# Substitutions in a minibinder against a DUF2513 domain-containing protein

The target was a DUF2513 domain-containing protein from a Gammaproteobacteria bacterium.

Target sequence: MKRTKRPPLMGEALRITKTIFDAFVEVSDEGATAVLPGDLVQHMREQNDPLGIWKIIGELNTLHELGLIRFDEESATWHLVAKSWDPTWSAQSN

Starting binder sequence: GKEEIIELLKRIAKKLKGKEDLIKDLYNEIKDVEDLDKFKEIFDRHAEENPDLYAILLYALSKTDDKDVMFAIMDYVLSELSQ

This is the structural model for those sequences.
């Protein structure tokens, strides 16, 4: 199933997505623990870069589509899949 | 497809079992809201109080930007919780 529209990650959008990935790695203790969207909301607030839950969820969906995290529907939690940001798909310099 | 969406909605209802009053309260606040931004604001407030409870529902709702689809999801979940 193909999405009807998916803009490439560029510039500010890419920066925000990477910021959330970095936060996810930290909050999950490098994959040792599961993550809830509220954990990220709190973490970003503590970093003085607050984001709303809908923005956080959107970034989690992006990270999921990139294969960096996965959602476990049974526990309703997110889990780290890749411990490093892969620049191959983000090779665009924007 | 439709089968994948139905399976997700059943898992949402399973996770929310026993919390029907919270979901009814949320639904009652959003059912008359026309503005998607206000819809999201109300949801943010409820999710802040019970983030674990709403995680999978938020996941499903975030898959669309169609308000009517969002309400259909909420209707299905509430119906499943009510029998």
């Amino acid at each position: 199933m193909k999405r009807t529209k998916r803009p490439p990650l560029m510039g500010e959008a890419l920066r925000i997505t990477k910021t959330i990935f970095d936060a996810f790695v930290e909050v999950s203790d490098e994959g040792a623990t599961a993550v809830l969207p509220g954990d990220l909301v709190q973490h970003m607030r503590e970093q003085n870069d607050p984001l709303g839950i809908w923005k956080i969820i959107g970034e989690l969906n992006t990270l999921h589509e990139l294969g960096l995290i996965r959602f476990d529907e049974e526990s309703a939690t997110w889990h780290l899949v890749a411990k490093s940001w892969d620049p191959t798909w983000s090779a665009q310099s924007n | 497809g439709k089968e994948e969406i139905i399976e997700l909605l059943k898992r949402i209802a399973k996770k929310l079992k026993g919390k029907e009053d919270l979901i009814k309260d949320l639904y009652n606040e959003i059912k008359d809201v026309e503005d998607l931004d206000k819809f999201k604001e109300i949801f943010d407030r409820h999710a802040e109080e019970n983030p674990d409870l709403y995680a999978i529902l938020l996941y499903a709702l975030s898959k669309t930007d169609d308000k009517d689809v969002m309400f259909a999801i909420m209707d299905y979940v509430l119906s499943e919780l009510s029998q």

All structures and outcomes were computed, so nothing said here about binding rests on a measurement.

## 1. Positions 40 and 55

Changing the binder's K to E at position 40 and A to T at position 55 was predicted to be severely damaging, and the starting design remained the reference. K40, in helix 3, had lain against target W54 and hydrogen-bonded to it through its own backbone. A55, in helix 4, had met target P37. The variant could not be placed reliably, perhaps because of the reversed charge or the bulkier, branched threonine.

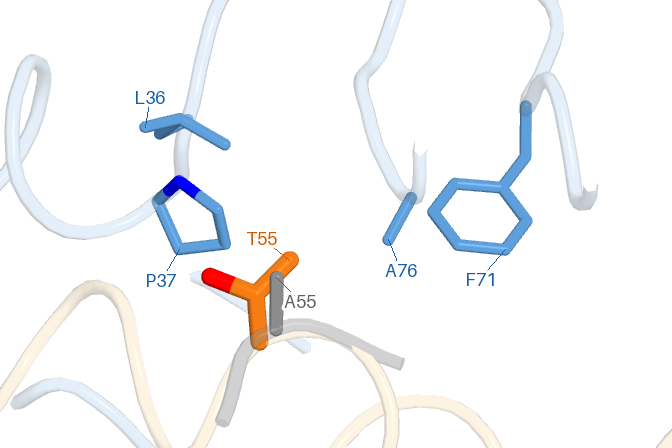
Binder A to T at position 55 near target L36, P37, F71 and A76, with the old side chain gray, the new one orange and target residues blue. Here and below, any dashes link polar atoms that lie close in one sampled model; the description keeps to bonds found in a majority of the models.

## 2. Positions 8 and 52

The variant with L to H at position 8 and D to S at position 52 ranked worse and was dropped. Binder L8, in helix 1, had made no consistent target contact, whereas D52, in helix 4, had rested on target L36. Serine may have been too short to replace it, but the binding geometry was too uncertain to tell.

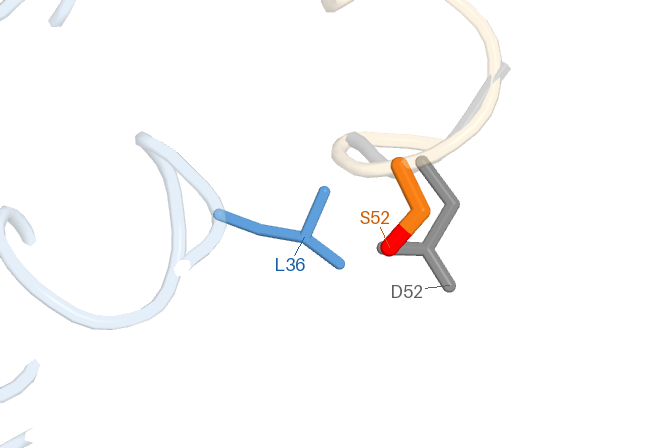
D to S at position 52 beside target L36, with the variant overlaid on the reference pose.

## 3. Positions 11 and 17

Substituting R to F at position 11 and K to R at position 17 was predicted to be advantageous, giving a new reference. In helix 1, F11 kept the arginine's contact with target E73 and also reached target A76, which binder I56 no longer touched. Binder E48 gained a backbone hydrogen bond to target R45. Loop position 17 stayed off the interface, making the added nonpolar contact at position 11 the likelier, though untested, explanation.

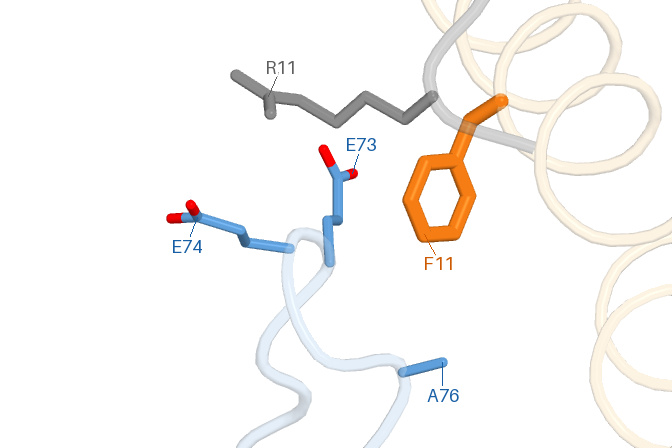
R to F at position 11 with target E73, E74 and A76.

## 4. Positions 52 and 62

With D to N at position 52 and S to L at position 62, predicted affinity was higher, and both were carried forward. Binder N52 preserved the aspartate's contact with target L36 and its hydrogen bond to the target G38 backbone. In helix 4, L62 traded the serine's hydrogen bond with target N61 for packing against target W54 and I57. Binder F43, P51 and A55 also gained contact with target I53. Better coverage of this hydrophobic patch plausibly outweighed losses elsewhere, including binder E48's hydrogen bond.

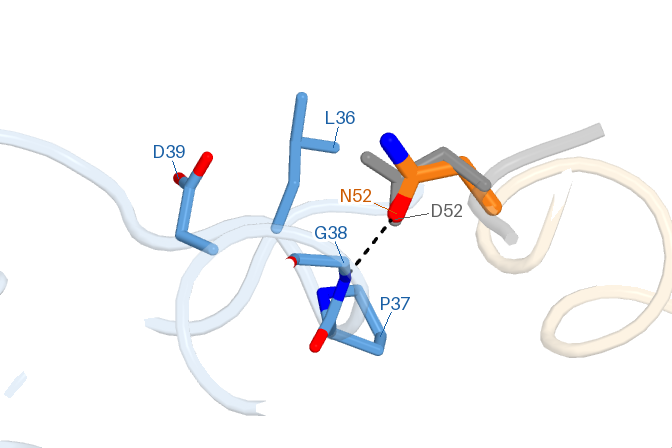
D to N at position 52 with target L36, P37, G38 and D39.

## 5. Positions 44 and 51

A variant carrying D to L at position 44 and P to M at position 51 underperformed badly in silico. Binder D44, in helix 3, had touched target G52 and hydrogen-bonded to the backbone of target I53 and W54. Leucine cannot form such bonds and only grazed those residues. M51 added contact with target V41, but binder F43 and A47 lost target I53. The missing hydrogen bonds were a likely cost.

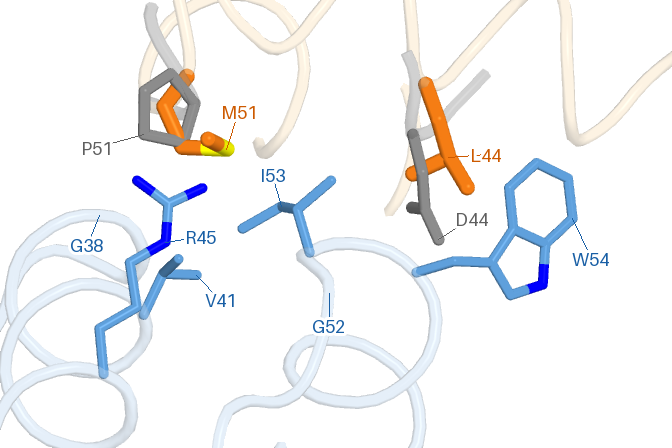
P to M at position 51 and D to L at position 44 with target G38, V41, R45, G52, I53 and W54.

## 6. Positions 47 and 59

Changing A to F at position 47 and Y to D at position 59 gave a variant expected to be a much weaker binder. A47, in helix 3, had sat against target I53. Y59, in helix 4, had packed against target F71 and W78 and hydrogen-bonded to target E73. No dependable arrangement emerged. Phenylalanine may have crowded the first site, while aspartate would bring negative charge near target E73.

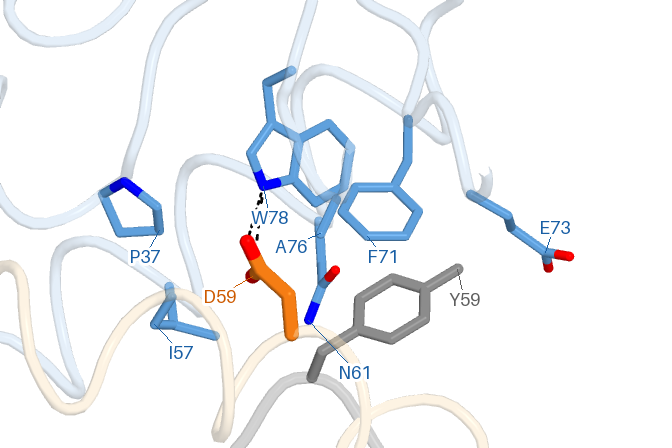
Y to D at position 59 with target P37, I57, N61, F71, E73, A76 and W78.

## 7. Positions 36 and 44

The pairing of L to M at position 36 with D to F at position 44 ranked far worse. Binder L36, in helix 3, had only brushed target W54. The variant's placement was uncertain, but phenylalanine, like leucine before it, could not have reproduced D44's hydrogen bonds to the target backbone.

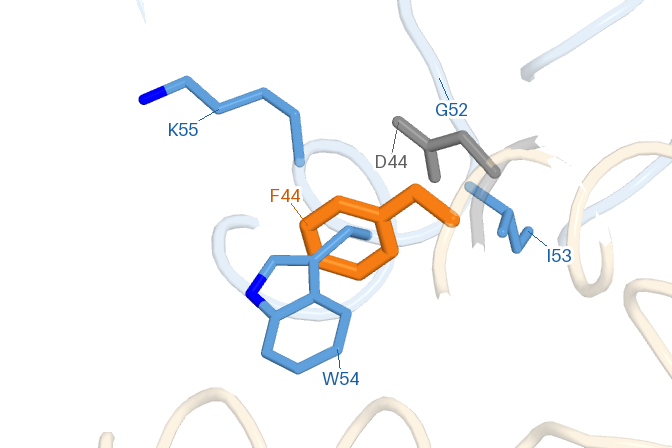
D to F at position 44 near target G52, I53, W54 and K55, overlaid on the reference pose.

## 8. Positions 58 and 59

Predicted affinity was much lower with L to F at position 58 and Y to H at position 59. Binder L58, in helix 4, had fitted against target I53, W54 and I57, and Y59 against target F71 and W78. The complex was not modelled convincingly. A rigid ring may have fitted poorly at position 58, or histidine may have suited the aromatic target residues less well.

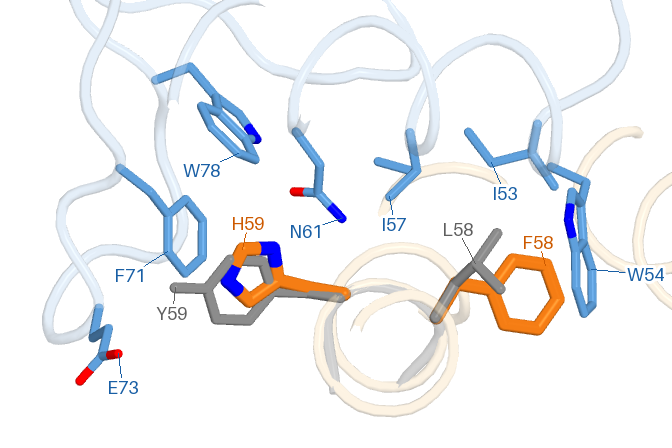
Y to H at position 59 and L to F at position 58 near target I53, W54, I57, N61, F71, E73 and W78, overlaid on the reference pose.

## 9. Positions 19, 58 and 59

Together, K to E at position 19, L to M at position 58 and Y to K at position 59 were predicted to be tolerated, ranking about level with the reference, which was retained. Loop position 19 made no steady contact. Binder M58 kept target W54 and I57 but lost I53, while K59 kept only target F71. A new salt bridge between binder E48 and target R45 may have compensated. Long, flexible side chains could apparently serve here, so an aromatic ring at position 59 was not indispensable.

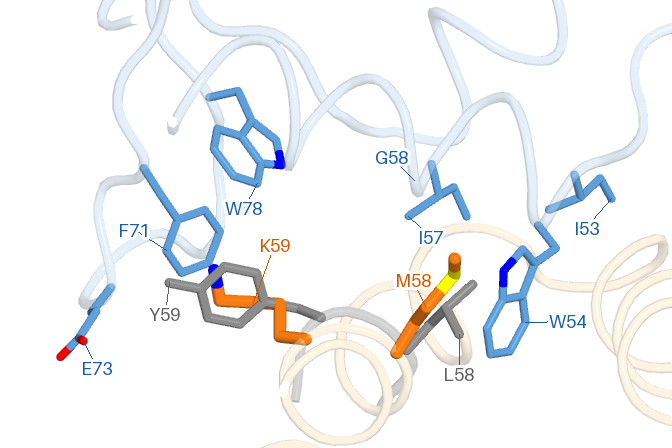
L to M at position 58 and Y to K at position 59 with target I53, W54, I57, G58, F71, E73 and W78.

## 10. Positions 36 and 47

Substituting L to Q at position 36 and A to D at position 47 was predicted to be strongly damaging. Both brought polar groups to binder sites facing hydrophobic residues, target W54 and I53 respectively. No trustworthy complex was obtained, and burying a carboxylate against target I53 was one possible cause.

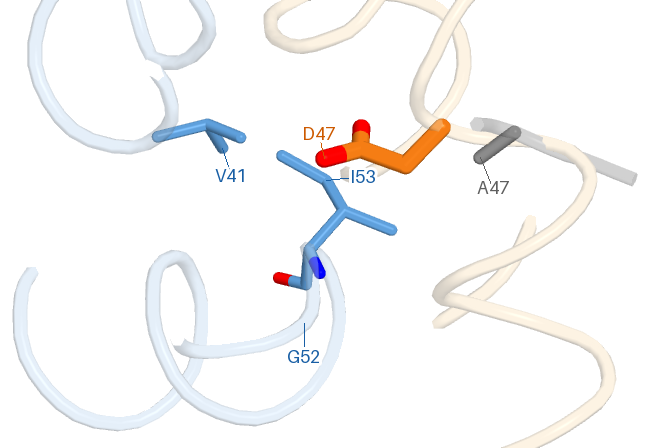
A to D at position 47 near target V41, G52 and I53, overlaid on the reference pose.

## 11. Positions 7, 11 and 54

The variant combining E to R at position 7, F to I at position 11 and Y to F at position 54 outperformed the reference in silico and replaced it. Binder position 7, in helix 1, went from no steady contact to a salt bridge with target E73. I11 only skimmed that residue, whereas F11 had packed against target E73 and E74. Binder position 54 stayed off the interface. The charge pairing offered the simplest explanation, although it was not tested alone.

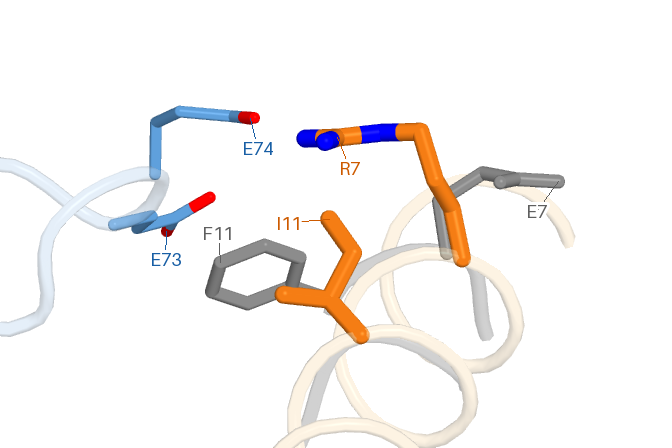
F to I at position 11 and E to R at position 7 with target E73 and E74.

## 12. Positions 11 and 62

Reverting I to F at position 11 and L to S at position 62 ranked far worse. Binder S62 regained its hydrogen bond to target N61 but gave up target W54 and I57, again suggesting that hydrophobic packing mattered more here. F11 met target E73 and A76, while binder L8 lost target E73 and K15 lost its hydrogen bond to the target E74 backbone.

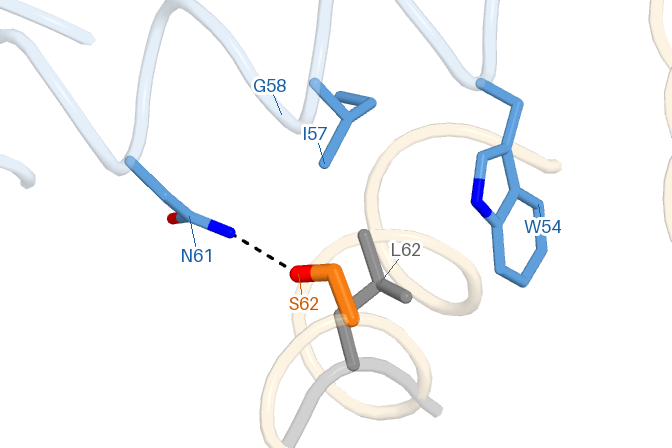
L to S at position 62 with target W54, I57, G58 and N61.

## 13. Positions 11 and 43

With I to F at position 11 and F to L at position 43, the variant was expected to be a far weaker binder. Binder F43, in helix 3, had covered target I53 and W54. The variant had no well-defined position on the target. Because F11 had been accommodated earlier, suspicion fell on the lost ring at position 43, although F11 might have fitted less well alongside binder R7.

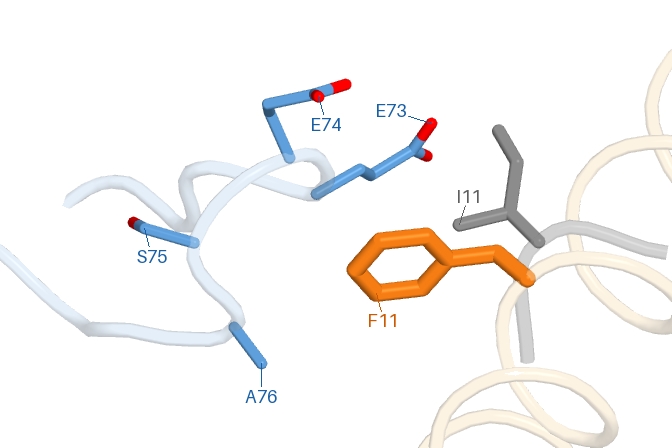
I to F at position 11 near target E73, E74, S75 and A76, overlaid on the reference pose.

## 14. Positions 7, 52 and 62

Introducing R to Q at position 7, N to E at position 52 and L to E at position 62 sharply lowered predicted affinity. The binder lost the charge that paired with target E73, altered its hydrogen-bonding partner for target G38, and acquired an acid where leucine had met target W54 and I57. Any of these could have explained the lack of a credible binding mode.

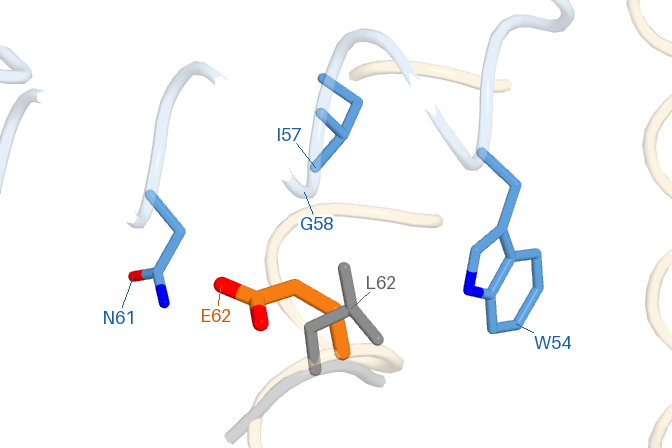
L to E at position 62 with target W54, I57, G58 and N61.

## 15. Positions 8, 39 and 43

The variant with L to I at position 8, F to Y at position 39 and F to L at position 43 underperformed by a wide margin in silico. Binder L8 had touched target E73, and both phenylalanines had lain against target W54. Its placement was unreliable, as with the previous L43 variant, consistent with a preference for the larger ring there.

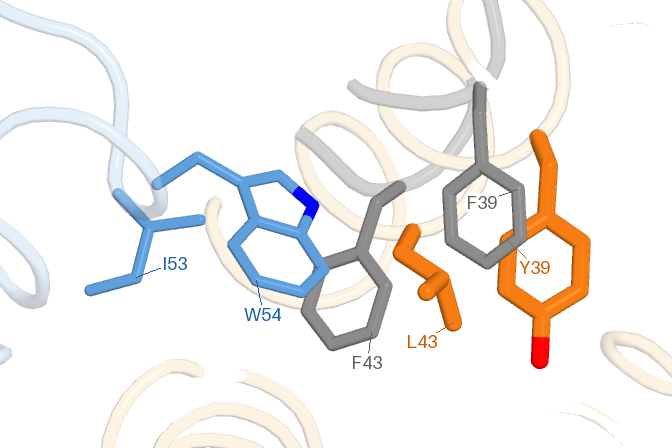
F to L at position 43 and F to Y at position 39 with target I53 and W54.

## 16. Positions 40, 55 and 59

Combining K to L at position 40, A to T at position 55 and Y to F at position 59 was predicted to be highly damaging. Binder K40 had contacted target W54, Y59 target F71 and W78, and A55 target P37, I53 and I57. The prediction settled on no clear arrangement. Phenylalanine preserved the ring, so crowding by threonine or loss of the lysine seemed likelier causes.

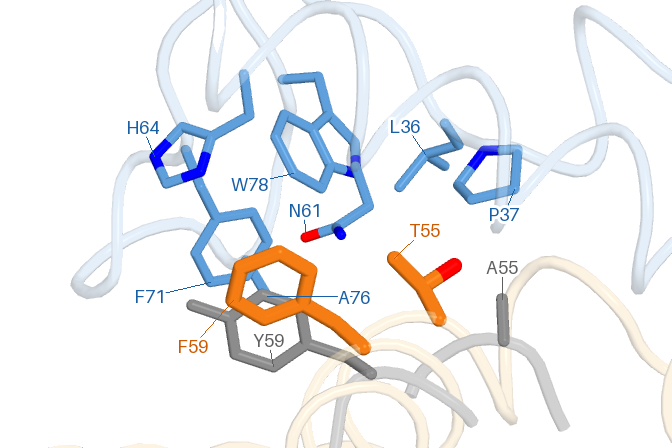
Y to F at position 59 and A to T at position 55 with target L36, P37, N61, H64, F71, A76 and W78.

## 17. Positions 40, 43 and 44

Changing K to H at position 40, F to Y at position 43 and D to V at position 44 ranked much worse. All these binder positions had engaged target W54, and the variant could not be positioned with confidence. Valine, like the other nonpolar replacements for D44, had no side-chain group to bond with the target backbone.

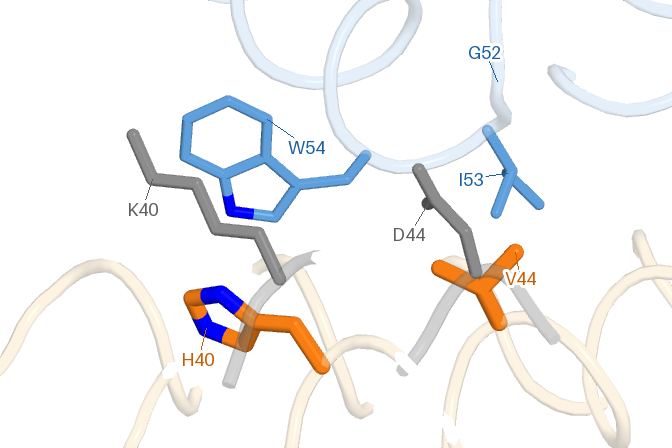
D to V at position 44 and K to H at position 40 with target G52, I53 and W54.

## 18. Positions 30 and 55

The variant with I to A at position 30 and A to G at position 55 was expected to be a stronger binder and became the reference. Position 30, in helix 2, stayed away from the target. Binder G55 lightly touched target P37, I53, I57 and W78, where alanine had packed against the first three, and K15 gained target S75. The contacts did not clearly explain the gain, though a cramped site would fit the threonine results too.

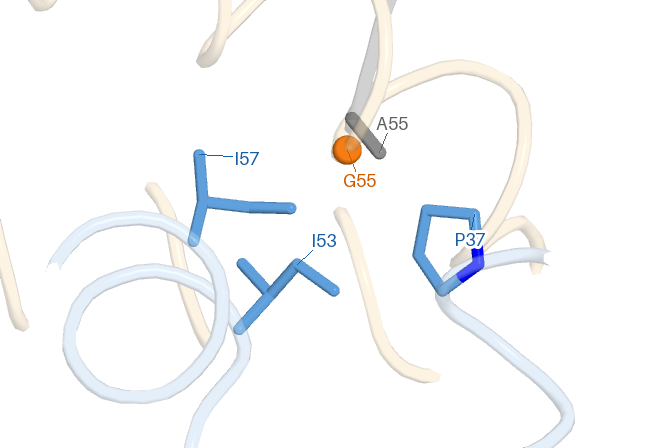
A to G at position 55 with target P37, I53 and I57.

## 19. Positions 15 and 40

Predicted affinity fell steeply with K to T at position 15 and K to F at position 40. Binder K15, in helix 1, had hydrogen-bonded to the target E74 backbone and lain along target S75 and A76. The shorter threonine kept none of this. F40 still met target W54, but binder F39 lost that residue and F43 lost target I53, so either substitution could have contributed.

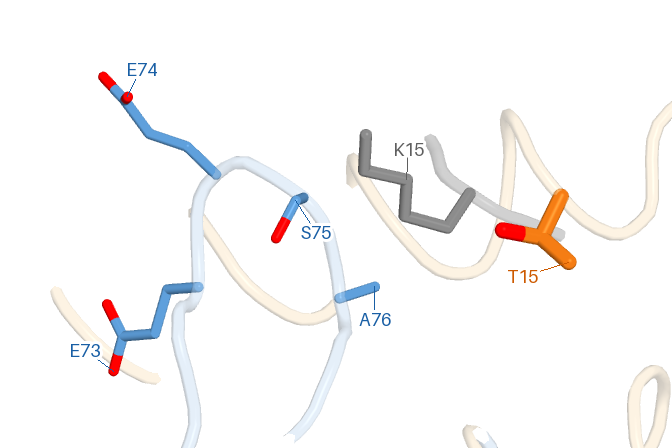
K to T at position 15 with target E73, E74, S75 and A76.

## The final design and the target's preferences

Variant 18 was the best overall, ranking far better than the start with a confidently predicted interface. It differed from the start at binder R7, I11, R17, A30, N52, F54, G55 and L62.

Final binder sequence: GKEEIIRLLKIIAKKLRGKEDLIKDLYNEAKDVEDLDKFKEIFDRHAEENPNLFGILLYALLKTDDKDVMFAIMDYVLSELSQ

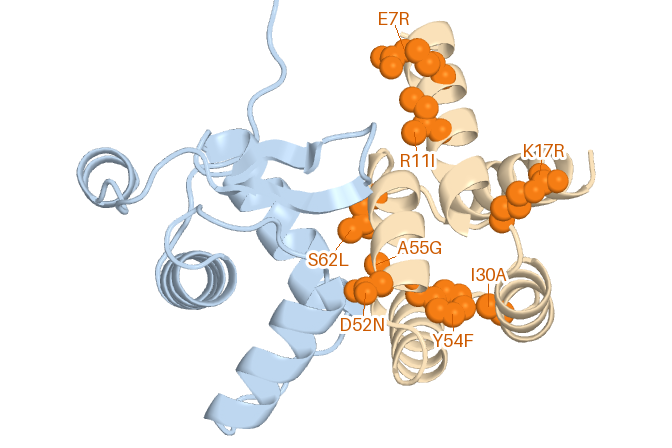
The final complex, with the target pale blue, the binder pale orange and side chains that differ from the start as orange spheres.

No substitution was tested alone, so these preferences are inferences. The predictions favored hydrophobic coverage of target I53, W54 and I57, chiefly by binder F39, F43, L58 and L62, with K40 alongside and small residues at positions 47 and 55. Binder Y59 covered target F71 and W78, although lysine was tolerated there in one combination.

Around this core, they favored well-placed polar groups: binder D44 for the backbone of target I53 and W54, N52 for that of target G38, K15 for that of target E74, and a positive R7 opposite target E73.

They disfavored variants with nonpolar residues at binder position 44, replacements for K40 or F43, anything larger than alanine at 47 or 55, serine at 62, or acidic side chains at 47, 59 or 62.